Biochemist: A cysteine in a proline-containing loop marks this site on the NIF system FeS cluster assembly NifU N-terminal domain-containing protein from Candidatus Woykebacteria.

The target is MNMYKELILEHYQNPQNWGDLSGANVTQLGNNPLCGDVICLKLKIKQGKLADFKYIAQGCALSVACASLLSEEIIGLRLNELINYSKEDMSRLTGIELTPSRLKCSLLALETLKEALRKYVTEKV

The starting three-helix minibinder is MSEAQRRNRPLYRRQVFFFRRAGVSPEDIAEHKREEAEKHGSPYIKEQYRNMAEYAEEYARRQ

Backbone model:
Amino acid sequence: MNMYKELILEHYQNPQNWGDLSGANVTQLGNNPLCGDVICLKLKIKQGKLADFKYIAQGCALSVACASLLSEEIIGLRLNELINYSKEDMSRLTGIELTPSRLKCSLLALETLKEALRKYVTEKV
Amino acid sequence: MSEAQRRNRPLYRRQVFFFRRAGVSPEDIAEHKREEAEKHGSPYIKEQYRNMAEYAEEYARRQ
Repeated sequence: MNMYKELILEHYQNPQNWGDLSGANVTQLGNNPLCGDVICLKLKIKQGKLADFKYIAQGCALSVACASLLSEEIIGLRLNELINYSKEDMSRLTGIELTPSRLKCSLLALETLKEALRKYVTEKV
Repeated sequence: MSEAQRRNRPLYRRQVFFFRRAGVSPEDIAEHKREEAEKHGSPYIKEQYRNMAEYAEEYARRQ
């Protein structure tokens, strides 16, 4: 599985969509309670779509790489598509099996995103 | 302050500084950590999140 290892390293070393987001209307903090990994998402949500997405993260290579891979898939998608994104979708993006040991790191960005979207939808009632 | 709180203060400080660099106020950091504590059933995990929230609140008072 050298191809998947190289994909993870590439996205760890050169994370896409990293940084702050001017005009963000949602900020969401996320963390992994067992290992101290943290992420901060900045979202621009417009007309029911994710118009732009930035993040910074501190943690293991898999946590950072998964955030980078996810970021490339989600910009422009509708919120109802995003809220239904699954761990199986993350496994597809990474090309790796999500064993219990990998699951927490792999899902940090996705679970943080889904929390932000759940809060955003609740506030618009 | 418990022995675990003393041992883990460097971790709490690193997380607060991380979110501060992301532009998040100390008050919002604490609120987030208290929300996270309520989501978990494990007393150990709840305690860790509450300790992080207390550290962020101390940080806010020093500002």

How do they meet?

Structural biologist: Every structure and binding outcome here is a prediction, with no measured affinity behind it. Binder helix 1 lies across the target's strands, helix 3 meets the loop carrying target Cys35, and helix 2 reaches from the strands to a charged target helix.

Biochemist: Take Phe18Val + Phe19Asn + His32Arg in the binder.

Structural biologist: In helix 1, Phe18 covers target Val38, Ile39, Ile56, Ala57 and Gln58, and Phe19 covers target Leu29, Val38 and Cys40. His32, in helix 2, touches target Leu29 and hydrogen-bonds to target Asn31. The mutant is inferior by the score. It has no reliable placement, perhaps because so much nonpolar surface is gone.

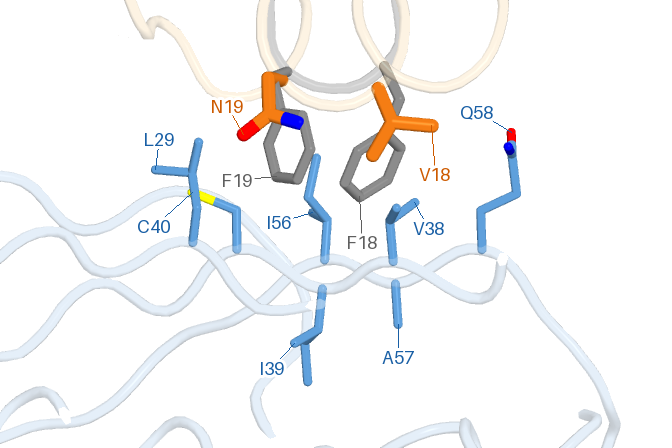
Phe18Val + Phe19Asn overlaid on the earlier pose near target Leu29, Val38 and Ile56, with old side chains gray, new ones orange and target residues blue. Only one of the repeated predictions is pictured each time, with dashes for its possible hydrogen bonds; some don't hold up in repeat predictions, and the text doesn't count them.

Biochemist: Back on the starting sequence, our working design, what about Glu36Lys + His40Met?

Structural biologist: Glu36, in helix 2, grazes target Asn31; His40, in the following loop, rests on target Pro33. The modelled interaction gets much weaker. No dependable pose emerges, and those modest contacts don't explain why.

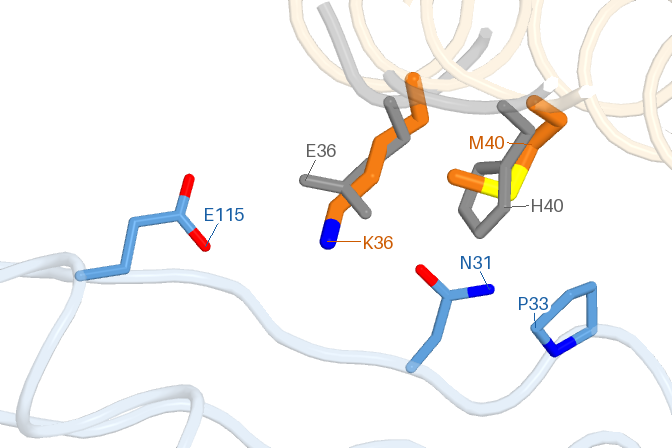
Glu36Lys + His40Met with target Asn31, Pro33 and Glu115.

Biochemist: And Ile29Trp + Glu36Leu?

Structural biologist: Both lie in helix 2, brushing target Leu29 and Asn31 respectively. This mutant is far inferior by the score. Its docking is uncertain too. Losing Glu36 is the common thread, though tryptophan's bulk could also interfere.

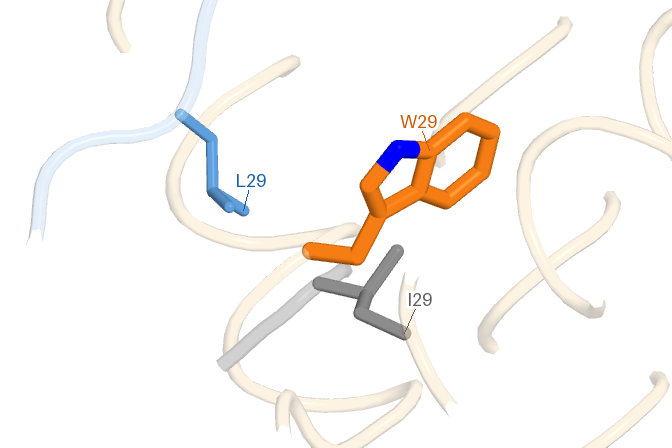
Ile29Trp with target Leu29.

Biochemist: What does His32Phe + Lys33Phe + His40Tyr do?

Structural biologist: His32 and Lys33 both hydrogen-bond to target Asn31, with His32 also touching target Leu29 and His40 target Pro33. The modelled interaction gets much stronger, and this becomes the working design. Phe32 spreads over target Leu29, Gly30 and Asn31, while Phe33 and Tyr40 make only glancing contact. Binder Gln15 shifts its hydrogen bond from the target Gly36 backbone to Asn31. A nonpolar ring plausibly suits the flat surface over the glycine, but no replacement is isolated.

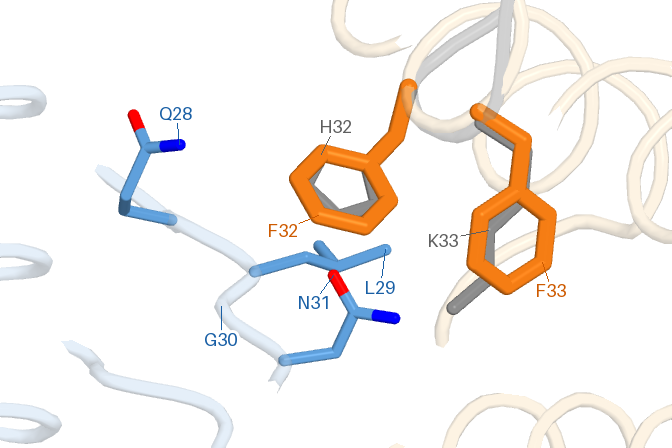
His32Phe + Lys33Phe with target Leu29, Gly30 and Asn31.

Biochemist: How does Arg21Thr + Tyr40Gln compare with that?

Structural biologist: Arg21, in helix 1, skims target Gln58, and Tyr40 skims target Pro33. The score is essentially unchanged, so the working design stays. Neither new residue keeps a steady contact, suggesting both positions are peripheral here.

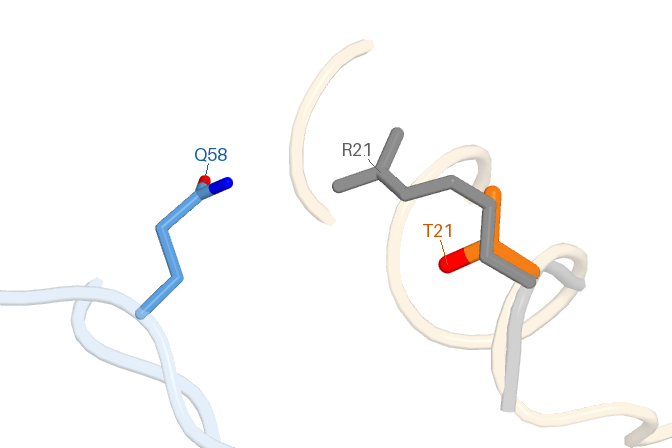
Arg21Thr with target Gln58.

Biochemist: What about Leu11Asn + Phe18Leu?

Structural biologist: Leu11, in helix 1, lightly touches target Cys35 and Gly36; Phe18 covers the strand patch around target Val38. The modelled interaction weakens. Asn11 just reaches Gly36, and Leu18 keeps all the ring's partners. Leucine may fill that space less well, or polar asparagine may be responsible.

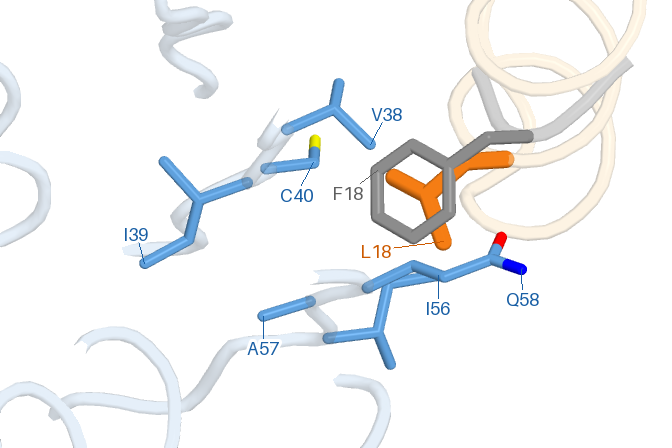
Phe18Leu with target Val38, Ile56 and Gln58.

Biochemist: And Arg21Glu + Val24Pro?

Structural biologist: Arg21 grazes target Gln58, and Val24, in the loop after helix 1, leans on target Leu29. By the score, this one is inferior. Glu21 has no steady partner, while Pro24 still meets Leu29. Proline might constrain the loop, or the charge reversal might be unfavorable.

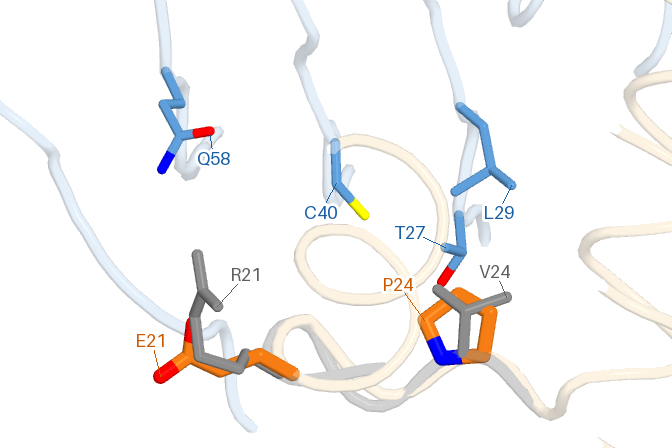
Arg21Glu + Val24Pro with target Leu29 and Gln58.

Biochemist: What happens with Ala4Glu + Ala30Leu?

Structural biologist: These alanines, in helices 1 and 2, have no steady target contact. The mutant is superior by the score and becomes the working design. The new residues make no lasting contact either, but binder Leu11, Tyr44 and Met52 now settle against target Gly36, Leu34 and Pro33 respectively. The effect is presumably indirect, perhaps through how the helices sit.

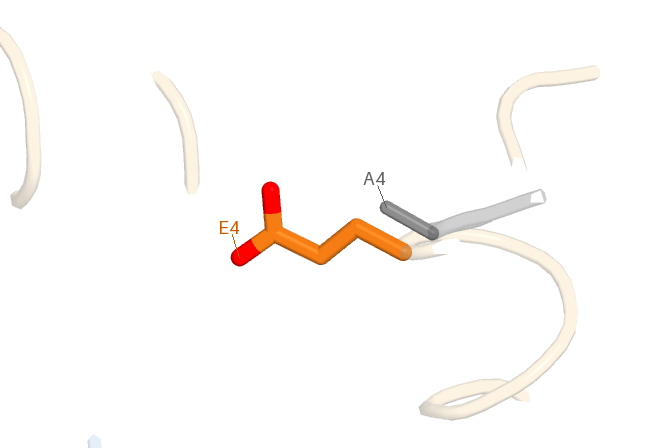
Ala4Glu, with no target residue close enough to draw.

Biochemist: With those kept, how does Pro10Arg + Val16Phe fare?

Structural biologist: Both are helix 1 positions off the interface. The modelled interaction gets weaker. Neither newcomer engages the target, though binder Leu11 slips from target Gly36 to Cys35. A disturbance within the binder is possible.

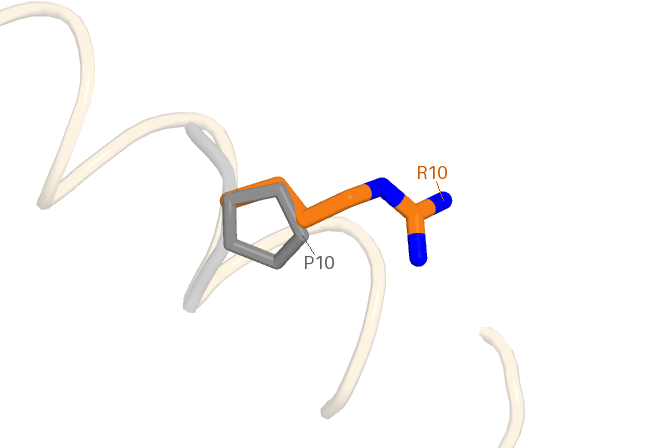
Pro10Arg, with no target residue in range.

Biochemist: And Arg20Ile + Ala53Lys?

Structural biologist: Arg20, in helix 1, and Ala53, in helix 3, have no regular target partner. The result is inferior by the score. Their replacements have none either, so the contacts offer no explanation.

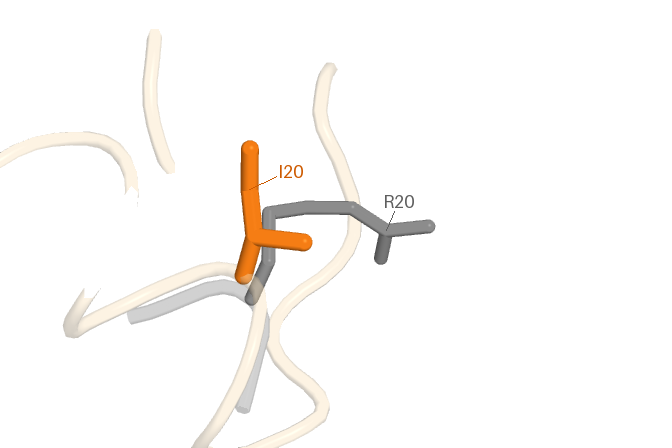
Arg20Ile, with no target residue nearby.

Biochemist: What of Arg6Leu + Ser42Thr + Glu57Arg?

Structural biologist: They sit in helix 1, the second loop and helix 3, none steadily touching the target. The modelled interaction holds about level, and the replacements aren't kept. They also stay off the interface, which probably explains the tolerance.

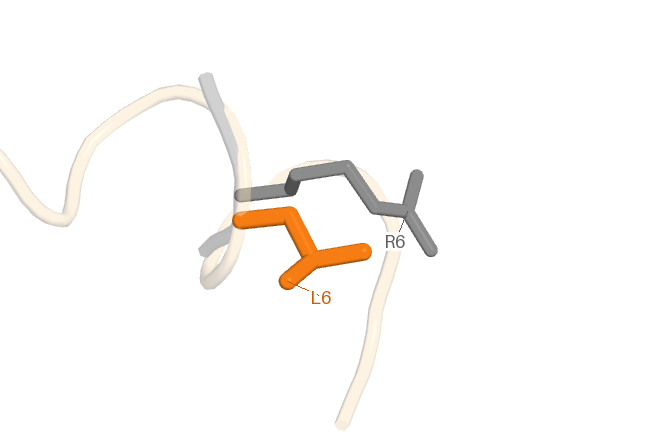
Arg6Leu, with no target residue close enough to show.

Biochemist: How about Phe17Leu + Glu35Arg?

Structural biologist: Phe17, in helix 1, has no steady target contact, but Glu35, in helix 2, forms a salt bridge with target Lys119. The score hardly moves, so the working design stands. Leu17 stays clear, and Arg35 puts positive charge beside the lysine. The bridge seems dispensable, as solvent-exposed ones often are.

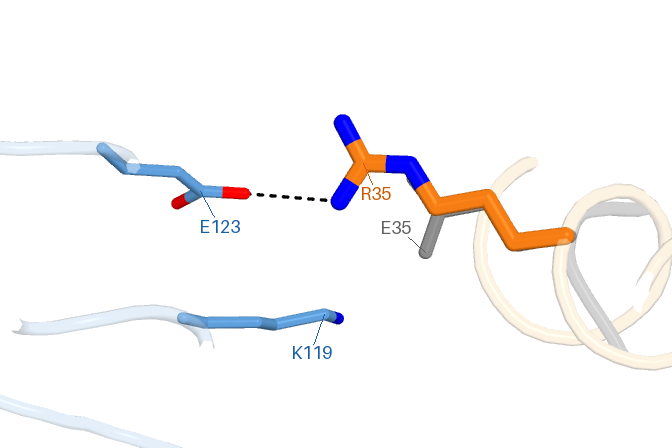
Glu35Arg with target Lys119 and Glu123.

Biochemist: And Arg14Met + Phe18Met?

Structural biologist: Arg14, in helix 1, hydrogen-bonds to the target Cys35 backbone and lies against target Gln58, which Phe18 also covers. The modelled interaction becomes far weaker. Met14 keeps Gln58 but cannot donate that bond, and Met18 retains only target Val38 and Gln58. Both a polar anchor and broad packing are lost, and either could matter.

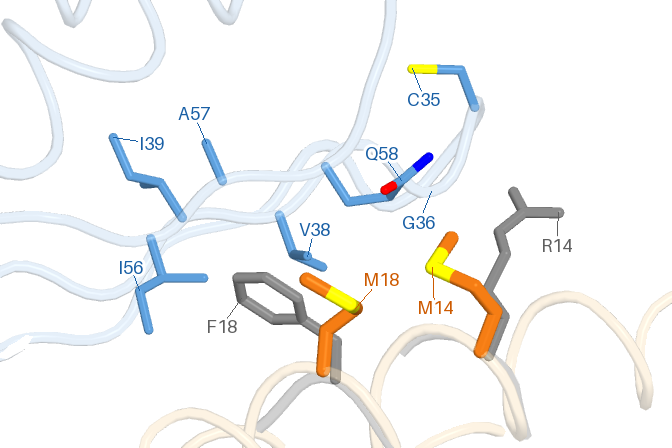
Arg14Met + Phe18Met with target Cys35, Val38 and Gln58.

Biochemist: What if Phe17Leu + Glu57Arg are paired?

Structural biologist: Neither original residue holds on to the target. The mutant scores about the same and isn't adopted. Both new side chains remain out of contact, consistent with their earlier appearances.

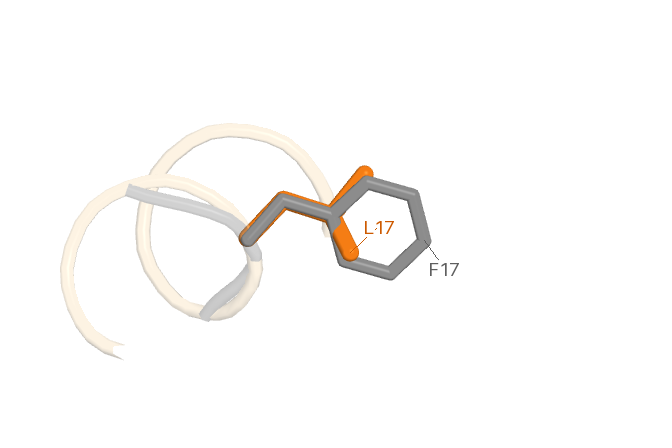
Phe17Leu, with no target residue within drawing range.

Biochemist: What does Gln15Leu + Val24Ala give?

Structural biologist: Gln15, in helix 1, hydrogen-bonds to target Asn31 and sits against target Gly36 and Val38; Val24 touches target Leu29. It is much inferior by the score. Leu15 keeps only Val38, Ala24 still reaches Leu29, and binder Phe32 loses contact with Asn31. Removing the amide probably leaves Asn31 less well paired, though the smaller alanine may contribute.

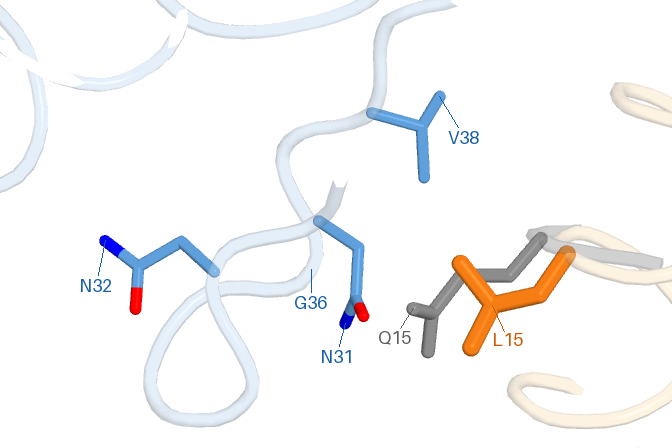
Gln15Leu with target Asn31, Gly36 and Val38.

Biochemist: And Phe18Leu + Arg21Gln + Tyr49Thr?

Structural biologist: Phe18 covers its strand patch, and Arg21 by now hydrogen-bonds to target Gln58. Tyr49, in helix 3, hydrogen-bonds to target Asn31 and lies against it and target Pro33. The modelled interaction weakens sharply. Leu18 loses target Ile39, Gln21 merely brushes target Ile56, and Thr49 hardly reaches Pro33. Binder Gln15 also lets go of Asn31, so the shorter side chains appear to undo several anchors together.

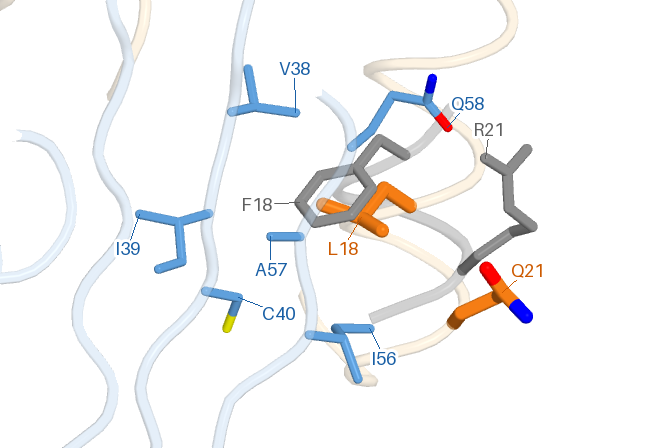
Phe18Leu + Arg21Gln with target Val38, Ile56 and Gln58.

Biochemist: What about Gln15Lys + Ala22Trp + Ile45Met?

Structural biologist: Gln15 bonds to target Asn31. Ala22, in helix 1, nestles against target Cys40 and Ile56, and Ile45, in helix 3, against target Pro33 and Leu34. The score marks this mutant as far inferior. Lys15 keeps the bond and adds others to the target Asn32 and Cys35 backbones, but Trp22 loses Cys40 and Met45 loses Leu34. Burying a charge may be costly, or tryptophan may overfill alanine's space.

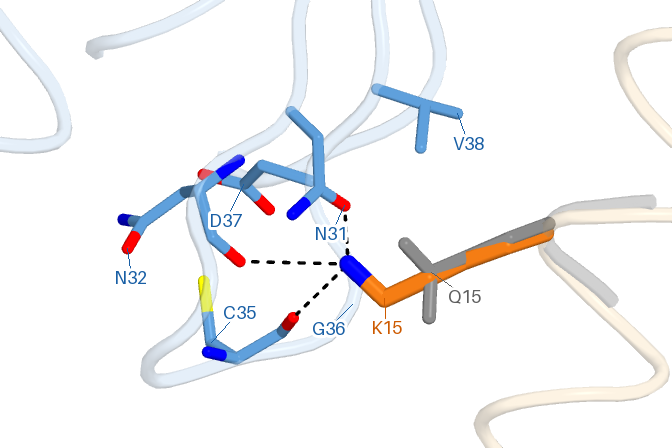
Gln15Lys with target Asn31, Asn32 and Cys35.

Biochemist: How does Phe18Leu + Phe19Tyr + Met52Ile fare?

Structural biologist: Phe18 and Phe19 share target Val38, with Phe19 also on target Leu29; Met52, in helix 3, touches target Pro33. The modelled interaction is much weaker. Yet Leu18 and Ile52 keep their partners, and Tyr19 adds target Cys40 and a hydrogen bond to the target Gly30 backbone. Binder Ile45 loses Pro33, but the contacts explain little. The new bond may not repay stripping water from the hydroxyl.

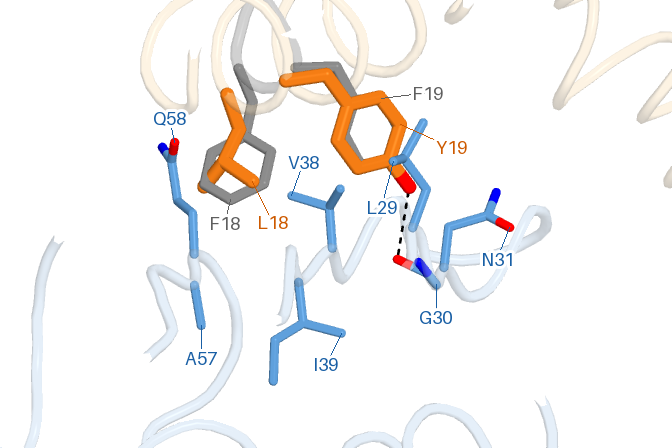
Phe18Leu + Phe19Tyr with target Leu29, Gly30 and Val38.

Biochemist: And Phe18Tyr + Phe33Tyr + Glu35Tyr?

Structural biologist: Phe18 spans the strand patch, Phe33 grazes target Asn31, and Glu35 pairs with target Lys119. This mutant is greatly inferior by the score. Tyr33 still grazes Asn31 and Tyr35 rests on Lys119, while Tyr18 shifts toward target Gly36, leaving Ile39, Ile56 and Ala57. Since Glu35 seemed dispensable, a hydroxyl ill suited to that patch is a likelier cause.

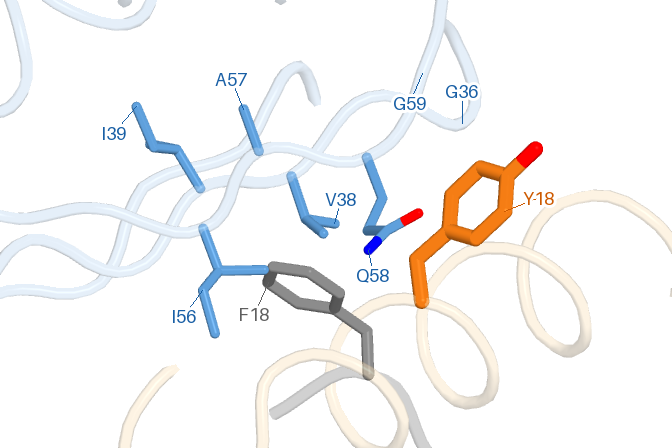
Phe18Tyr with target Gly36, Val38 and Gln58.

Biochemist: Which design is best overall?

Structural biologist: The one carrying Ala4Glu + Ala30Leu + His32Phe + Lys33Phe + His40Tyr. It is far superior to the start by the score, with a confidently predicted interface.

Its sequence is MSEEQRRNRPLYRRQVFFFRRAGVSPEDILEFFREEAEKYGSPYIKEQYRNMAEYAEEYARRQ

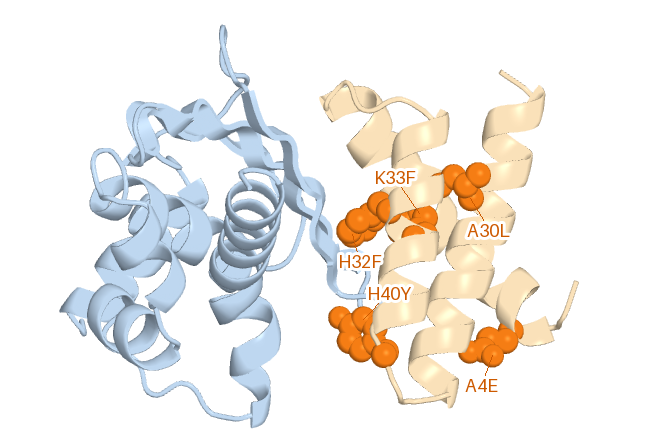
The whole final complex, target pale blue and binder pale orange, with side chains that differ from the start as orange spheres.

Biochemist: So what does this target want from a binder?

Structural biologist: The predictions favor nonpolar rings on its strands: binder Phe18 over target Val38 and Ile56, Phe19 over Leu29 and Val38, and Phe32 over Leu29 and Gly30. Beside them, they favor a small binder residue like Ala22 against target Cys40. Binder Gln15 and Tyr49 supply neutral hydrogen-bonding partners for target Asn31, and Arg14 a donor for the target Cys35 backbone. Binder Tyr44, Ile45 and Met52 give target Pro33 and Leu34 hydrophobic cover.

Every mutant replacing Phe18 or Gln15 is predicted to bind more weakly, so the models argue against shrinking that ring, adding a hydroxyl to it, or making position 15 nonpolar or charged. Those replacements always come with others, which leaves individual blame uncertain. The salt bridge to target Lys119 looks optional, extra hydrogen bonds guarantee nothing, and even positions off the interface can shift the predicted outcome.